# Designing an antibody Fv against a putative Bacteroidia virulence factor

This site poses a mixed chemical problem: a binder must accommodate aromatic and acidic side chains on a helix, together with basic and hydrophobic ones on nearby loops. The target was a putative quorum-sensing-regulated virulence factor from Bacteroidia, possibly a single domain of it. All structures and binding effects here, however plausible, were computed and not measured.

Target sequence: MSKGRYDNDEMPFGKHRGTKMANVPAQYLKYIYDEGIVSIKRWNDVYWYIRDNMDAIEKELNEQKS

Starting Fv: VH: QVQLVQSGAEVKKPGSSVKVSCKASGGNLNNYALSWVRQAPGQGLEWMGGIVLFYEIINYAQKFQGRVTITADESSAYMELSSLRSEDTAVYYCATKPVSRPRFPFPYWGQGTLVTVSS VL: DIQMTQSPSTLSASVGDRVTITCRASQNINDLLAWYQQKPGKAPNLLIYKASSLYTGVPSRFSGSGSGTEFTLTISSLQPDDLATYYCQQARLLTTFGQGTKVEVK

Computed backbone of the complex, before any changes:
């Protein structure tokens, strides 16, 4: 089993707690990132997951607008 | 626009707890991020924590972690501060901003609730 | 936590003066800086968001500038109604306020 990481890890807090990170809605991930709820000092692993996947998150959000 | 009305002034002894309420009218708190901000006499504004009901997110300032509890439903929010000290004497405000505008500041404020802690 | 430091702590000026208040962040906050005005016994009022955008109903004599770690609130011509305490607030990492700047009339 790959430790591919954070895609298969569960969201550790909030509305989507327990959902695999890959399945957490893009709108939610963007919100917690933009609001500064996650950071280097708070929920660091979630913060880096979002930063590492920001291009895909924003692409999904832009597709939802159209 | 949402209007916020807070509970009345309170006088408390050291070591006790206080629970301040903030009732929203003209809006549903599911649409807002709500924060609690206090101001000691002659001092500045100090953010204590906030709740985003729709996303089920609660955050506390490090200084208050372990002493503050924030809760809410669609119409009202509450802040409970435990183990009160004289330094906790302050006006406590609730303030909201639309969830739809992340990283926006707080345009809507309650009138404030004076909490006095004295022996 | 991001610390916000305002200067000066108190400022005396005459009606008609140009007033400048500075706010510094302990780390980069991009343009995520707000300014509030507070009069005694009242809740704060939002003046400026995103460093330079005027909130609805705010007089045009108020302006904001800056990005990164250094920000400025300017009142181009001080009016009696502008006597208040002013607070900056960062919105990048949760919320932190500056300690305030009191503006008094000479």
């Amino acid at each position: 089993m790959s430790k591919g990481r954070y895609d298969n890890d569960e969201m550790p807090f909030g509305k989507h707690r327990g959902t695999k990170m890959a399945n957490v809605p893009a709108q939610y991930l963007k919100y917690i990132y933009d609001e500064g709820i996650v950071s280097i000092k708070r929920w660091n692993d979630v913060y880096w997951y979002i930063r590492d996947n920001m291009d895909a998150i924003e692409k999904e959000l832009n597709e939802q607008k159209s | 626009q949402v209007q916020l009305v807070q509970s009345g002034a309170e006088v408390k002894k050291p070591g006790s707890s206080v629970k301040v309420s903030c009732k929203a009218s003209g809006g549903n708190l599911n649409n807002y991020a709500l924060s609690w901000v206090r101001q000691a006499p002659g001092q500045g504004l100090e953010w204590m924590g906030g709740i985003v009901l729709f996303y089920e997110i609660i955050n506390y300032a490090q200084k208050f972690q372990g002493r503050v509890t924030i809760t809410a439903d669609e119409s009202s929010a509450y802040m409970e501060l435990s183990s009160l000290r004289s330094e906790d004497t302050a006006v406590y405000y609730c303030a909201t901003k639309p969830v739809s505008r992340p990283r926006f500041p707080f345009p809507y404020w309650g009138q404030g609730t004076l909490v006095t802690v004295s022996s | 936590d991001i610390q916000m430091t305002q200067s000066p702590s108190t400022l005396s000026a005459s009606v008609g003066d140009r007033v400048t208040i500075t706010c510094r962040a302990s780390q980069n906050i991009n343009d995520l800086l707000a300014w509030y005005q507070q009069k005694p016994g009242k809740a704060p009022n939002l003046l400026i968001y995103k460093a330079s955008s005027l909130y609805t109903g705010v007089p045009s004599r108020f302006s904001g500038s800056g990005s990164g770690t250094e920000f400025t609130l300017t009142i181009s011509s001080l009016q009696p109604d502008d006597l208040a305490t002013y607070y900056c607030q960062q919105a990048r990492l949760l919320t932190t306020f500056g300690q305030g700047t009191k503006v008094e009339v000479k």

Binder residues are marked HC (heavy chain) or LC (light chain), and unmarked residues belong to the target. Numbering runs sequentially along each chain and follows no antibody scheme. Each variant was made from, and compared with, the baseline, meaning the best design up to that point.

## Variant 1

HC V99→F, HC R103→E and LC R92→Y came together. The valine had rested on Y31, HC R103 had hydrogen-bonded to Y33, D34 and E35, and LC R92 had grazed E35 and G36. The variant was predicted to be affinity-lowering. No reliable pose emerged. A glutamate beside D34 and E35 may have been repelled, but no change was isolated.

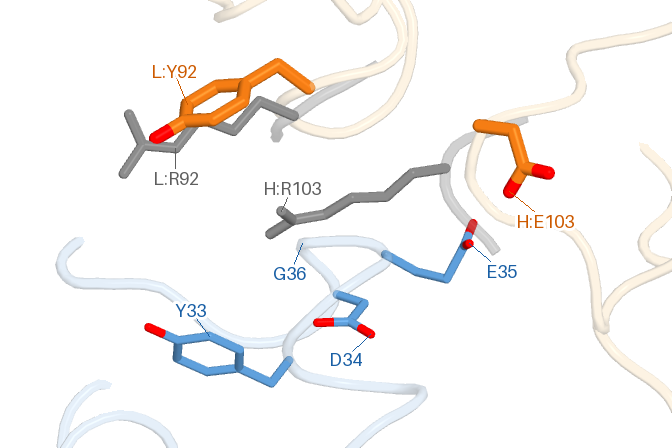
HC R103→E and LC R92→Y near Y33 to G36, with old side chains gray, new ones orange and target residues blue. Throughout, dashed lines are the polar contacts of just the one model drawn; only those that persist from model to model count as bonds in the text.

## Variant 2

LC D31→N neutralized a CDR-L1 residue that had no lasting target contact. Here the change kept predicted binding about steady, and it was not retained. The asparagine also stayed clear of the target, which probably explains the small effect despite some shifts in CDR-H3 contacts.

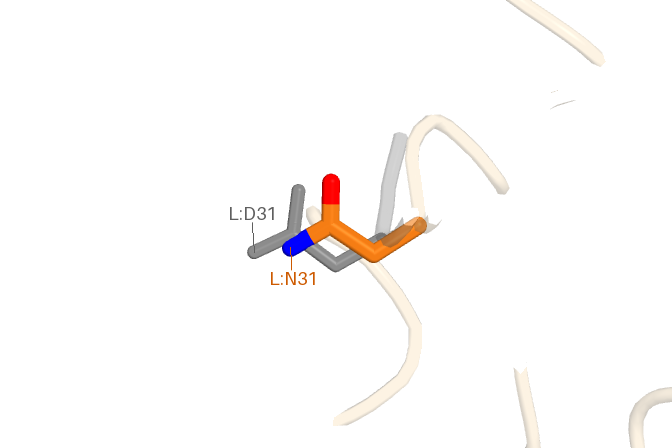
LC D31→N, with no target residue near enough to draw.

## Variant 3

LC R92→Q replaced the CDR-L3 arginine that had only brushed E35 and G36. Modelled affinity rose, and this variant became the baseline. The glutamine hydrogen-bonded to the D34 backbone and lay against E35. LC L93 gained a backbone-to-backbone hydrogen bond with E35, while HC R103 traded its Y33 bond for a salt bridge with D34. A shorter, neutral amide probably let the loop settle against the end of the helix.

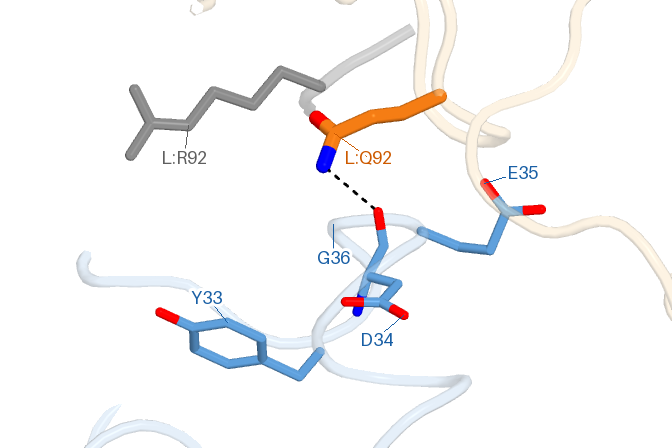
LC R92→Q near D34 and E35, with the old binder laid onto the new pose.

## Variant 4

HC E56→F, LC L93→T and LC L94→F were combined. The glutamate had touched K15, both leucines had bonded to E35 through their backbones and touched I37, and LC L94 had also reached R42. The variant was predicted to be strongly affinity-lowering. HC F56 met G14 and K15, but LC T93 only skimmed G36, LC F94 kept just R42, and LC Q92 lost D34 and E35. The loosening of CDR-L3 was the likely cause.

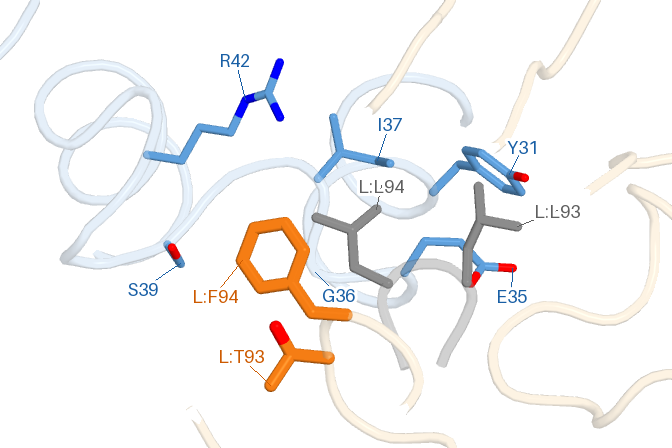
LC L93→T and LC L94→F near E35, G36, I37 and R42.

## Variant 5

HC Y55→I and HC R103→E replaced a tyrosine lying against Y28 and Y31 and the arginine paired with D34. Here the changes sharply lowered predicted binding. The complex could not be modelled with confidence, so the lost ring, the reversed charge or both may have been responsible.

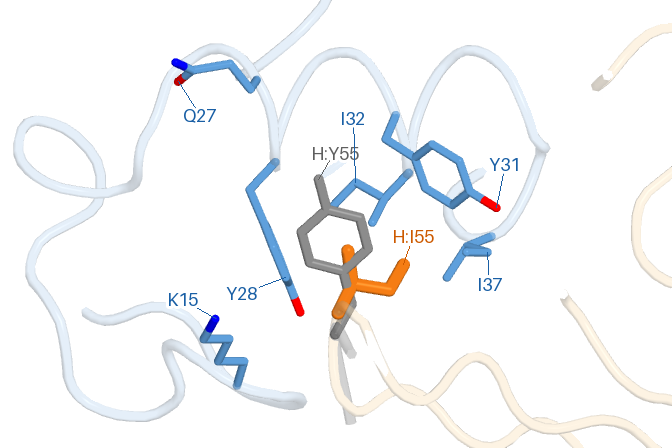
HC Y55→I near K15, Y28 and Y31.

## Variant 6

LC N30→G, LC L32→V and LC L33→V shrank three CDR-L1 residues, none in steady contact with the target. Computed affinity rose, and all three entered the baseline. The new residues made no steady contact either, so the interface did not explain the gain. An indirect effect on neighbouring loops was possible.

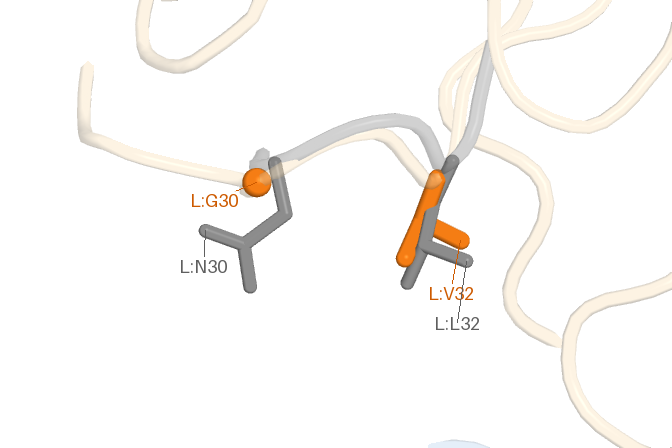
LC N30→G and LC L32→V, with no target residue within drawing range.

## Variant 7

HC V52→I and HC I57→V altered two CDR-H2 residues touching Y31, the second of which also met Y28 and I37. The variant was predicted to be affinity-lowering. HC I52 kept Y31, whereas HC V57 touched F13 and I37 but neither tyrosine. Shortening HC I57 may have thinned the hydrophobic packing, though the changes were not separated.

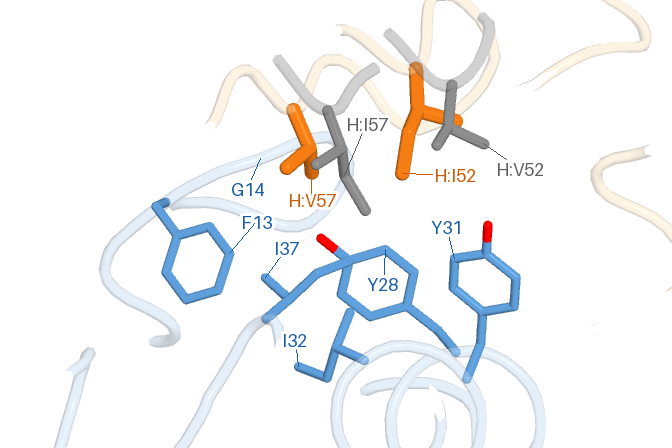
HC V52→I and HC I57→V near F13, Y28, Y31 and I37.

## Variant 8

HC Y55→R replaced the tyrosine that nestled against Y28 and Y31 and hydrogen-bonded to Q27 and the K15 backbone. Here the change greatly lowered expected binding. There was no trustworthy pose, but a flexible, charged chain was probably a poor substitute for a ring on this aromatic patch.

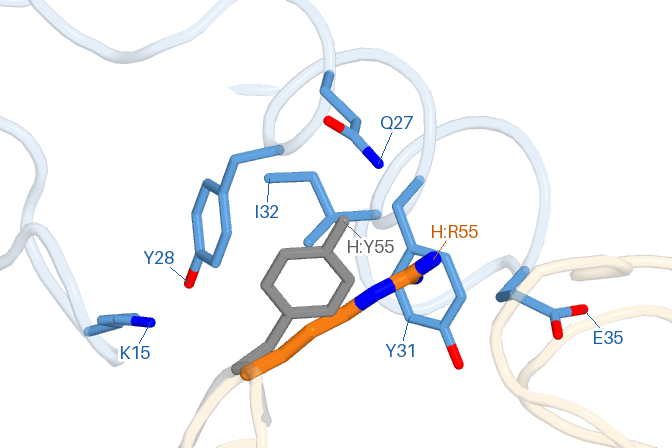
HC Y55→R near Q27, Y28 and Y31, with the variant laid onto the earlier pose.

## Variant 9

LC L93→G removed the side chain of a leucine that leaned on E35 and bonded to it through the backbone. Modelled affinity fell steeply. The glycine barely reached E35 and G36, and LC Q92 lost its hold on D34 and E35. Glycine can form the same backbone bonds in principle, so the leucine probably held the loop in the shape they required.

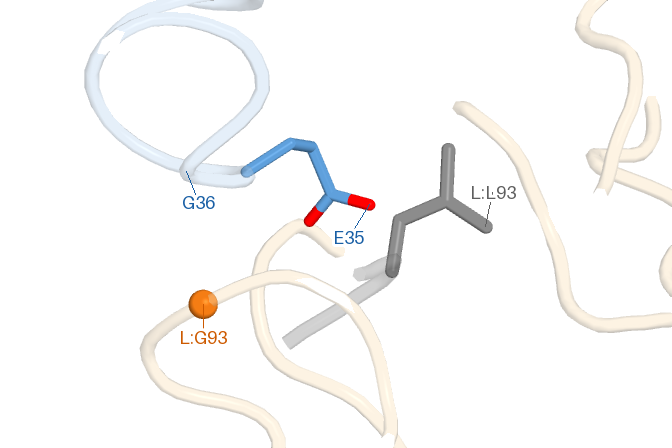
LC L93→G near E35 and G36, with the old binder laid onto the new pose.

## Variant 10

HC E56→V, HC P102→G and LC L93→S affected three loops. The glutamate had touched K15, the proline Y31, D34 and E35, and the leucine E35. The variant was predicted to be severely affinity-lowering. No dependable pose was found. Losing the leucine might have sufficed, and exchanging a rigid proline for glycine may also have slackened CDR-H3.

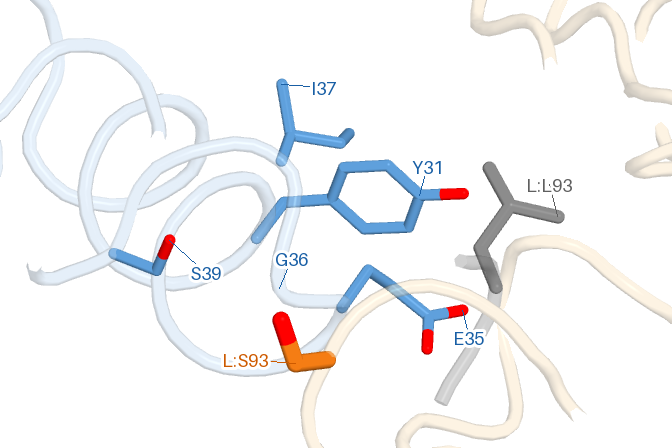
LC L93→S near E35 and G36, with the variant laid onto the earlier pose.

## Variant 11

HC I57→M accompanied LC Q92→A. The isoleucine had contacted Y28, Y31 and I37, and the glutamine D34 and E35. Here the pair lowered computed binding by a wide margin. Methionine lost Y28, alanine could not supply the bond to D34, and LC L94 lost its backbone bond with E35. Either change could have done the damage.

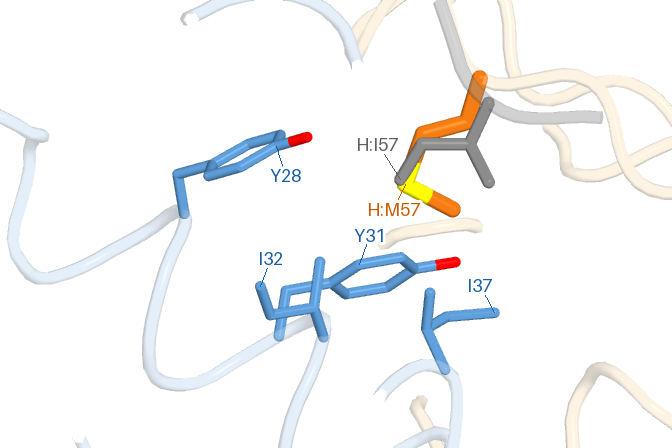
HC I57→M near Y28, Y31 and I37.

## Variant 12

HC E56→F alone replaced the glutamate resting on K15. Predicted affinity stayed roughly level, and the baseline was kept. The ring lay against G14 and K15, suggesting that this position did not need a charge. That pointed to the LC changes as the source of the loss in variant 4.

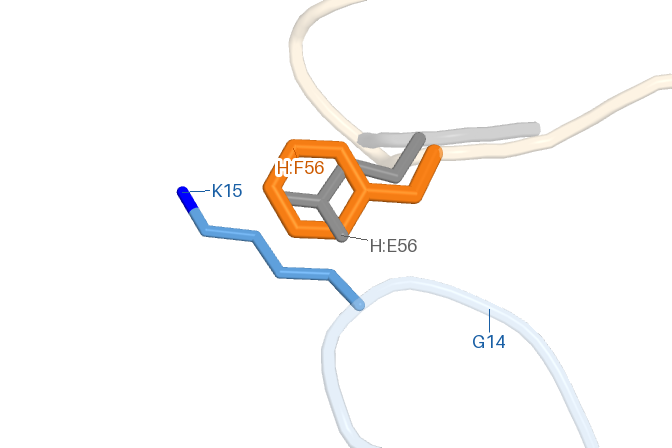
HC E56→F beside G14 and K15.

## Variant 13

HC R103→M and LC L93→I replaced the arginine salt-bridged to D34 and the leucine bonded to E35. The variant was predicted to be strongly affinity-lowering. Methionine still touched D34 but offered no charge, isoleucine only grazed G36 and S39, and LC Q92 again let go. The missing salt bridge and isoleucine's branching close to the backbone may both have contributed.

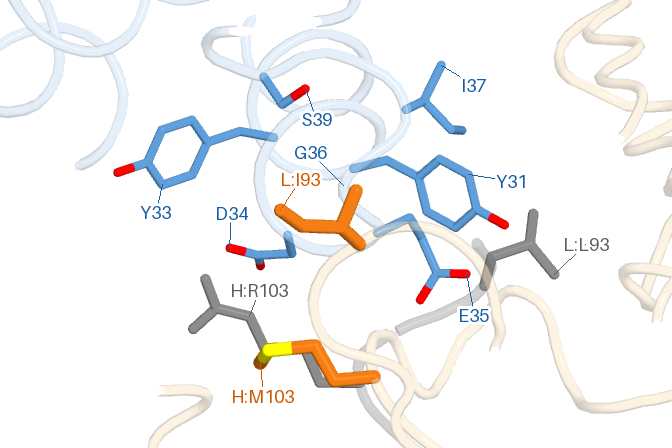
HC R103→M and LC L93→I near D34, E35, G36 and S39.

## Variant 14

HC K97→H replaced the CDR-H3 lysine that formed a salt bridge with E35. Here the change lowered modelled binding. Histidine scarcely reached E35, and LC L93 lost its bond to the E35 backbone. Being shorter and mostly uncharged, histidine probably could not sustain the ion pair.

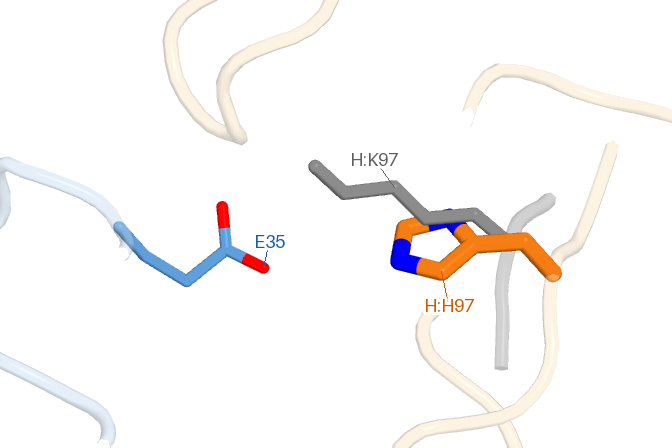
HC K97→H beside E35.

## Variant 15

HC E56→S and LC L93→S put serines at positions that had contacted K15 and E35, respectively. Expected affinity fell far below the baseline. HC S56 kept K15 and LC S93 found a hydrogen bond to R42, but LC Q92 and LC L94 lost their bonds to the helix. The new bond apparently could not offset a dislodged CDR-L3.

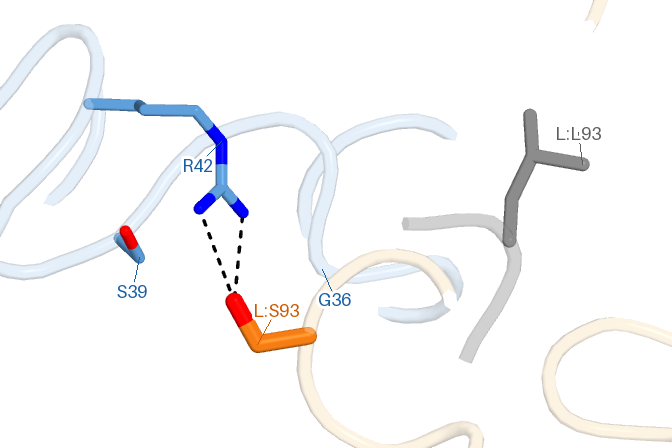
LC L93→S near G36, S39 and R42, with the old binder laid onto the new pose.

## Variant 16

HC Y55→H exchanged the tyrosine that touched Y28 and Y31 and bonded to K15 and Q27. The variant was predicted to be roughly affinity-preserving and was not carried forward. Histidine lost those hydrogen bonds but stayed against both target tyrosines, suggesting that ring packing mattered more.

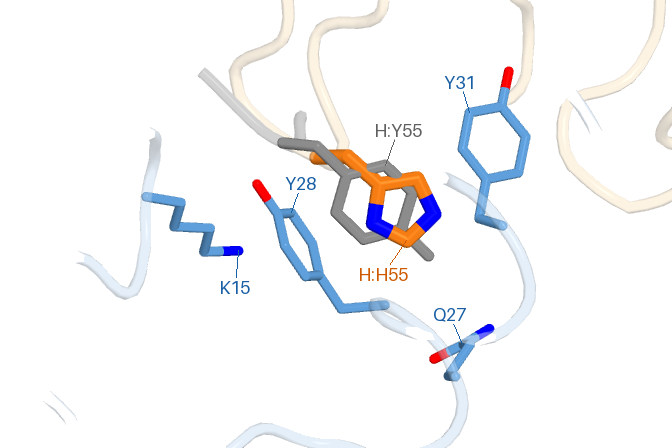
HC Y55→H near K15, Q27, Y28 and Y31.

## Variant 17

HC V52→I was paired with HC F54→E. The valine had touched Y31, and the phenylalanine had made only a backbone hydrogen bond to K15. Here the pair raised predicted binding and entered the baseline. HC I52 kept Y31, HC E54 formed a salt bridge with K15, and HC Y55 gained a backbone hydrogen bond to Y28. The new charge pair was a plausible cause, although neither change was tested alone.

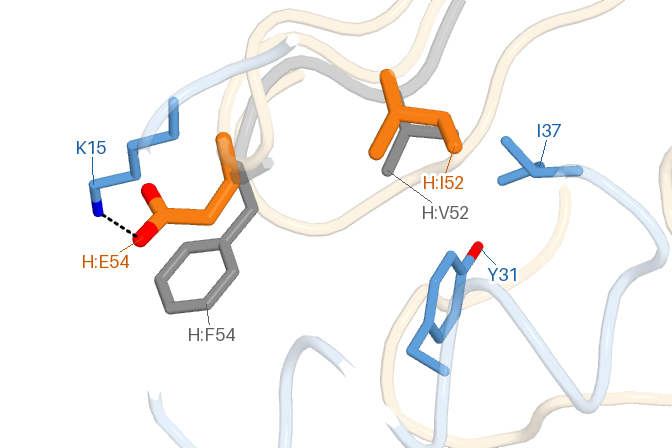
HC V52→I and HC F54→E near K15, Y31 and I37.

## The final design

Variant 17 was the best overall, with predicted binding far better than that of the starting Fv. It carried HC V52→I, HC F54→E, LC N30→G, LC L32→V, LC L33→V and LC R92→Q. Its interface was modelled with confidence and also included a salt bridge from the framework residue LC D1 to K41.

Final Fv: VH: QVQLVQSGAEVKKPGSSVKVSCKASGGNLNNYALSWVRQAPGQGLEWMGGIILEYEIINYAQKFQGRVTITADESSAYMELSSLRSEDTAVYYCATKPVSRPRFPFPYWGQGTLVTVSS VL: DIQMTQSPSTLSASVGDRVTITCRASQNIGDVVAWYQQKPGKAPNLLIYKASSLYTGVPSRFSGSGSGTEFTLTISSLQPDDLATYYCQQAQLLTTFGQGTKVEVK

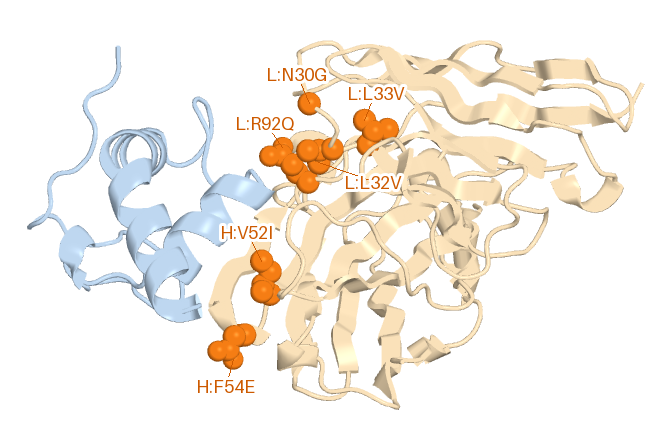
The final complex, with the target pale blue, the binder pale orange and side chains that differ from the start as orange spheres.

## What this target wants

The predictions favored a close hold on the acidic end of the helix, D34 and E35. That meant positive side chains at HC K97 and HC R103, a neutral amide at LC Q92, and backbone hydrogen bonds from LC L93 and LC L94. Around Y28, Y31 and I37, they favored an aromatic ring at HC 55, supported by aliphatic residues such as HC I52 and HC I57. An acid at HC 54 appeared to suit K15, while HC 56 tolerated either glutamate or phenylalanine.

The clearest changes to avoid were HC Y55→R, HC K97→H and LC L93→G, each of which lowered predicted binding alone. Every other variant that replaced LC L93, HC R103 or HC I57 also fared worse, though always alongside other changes.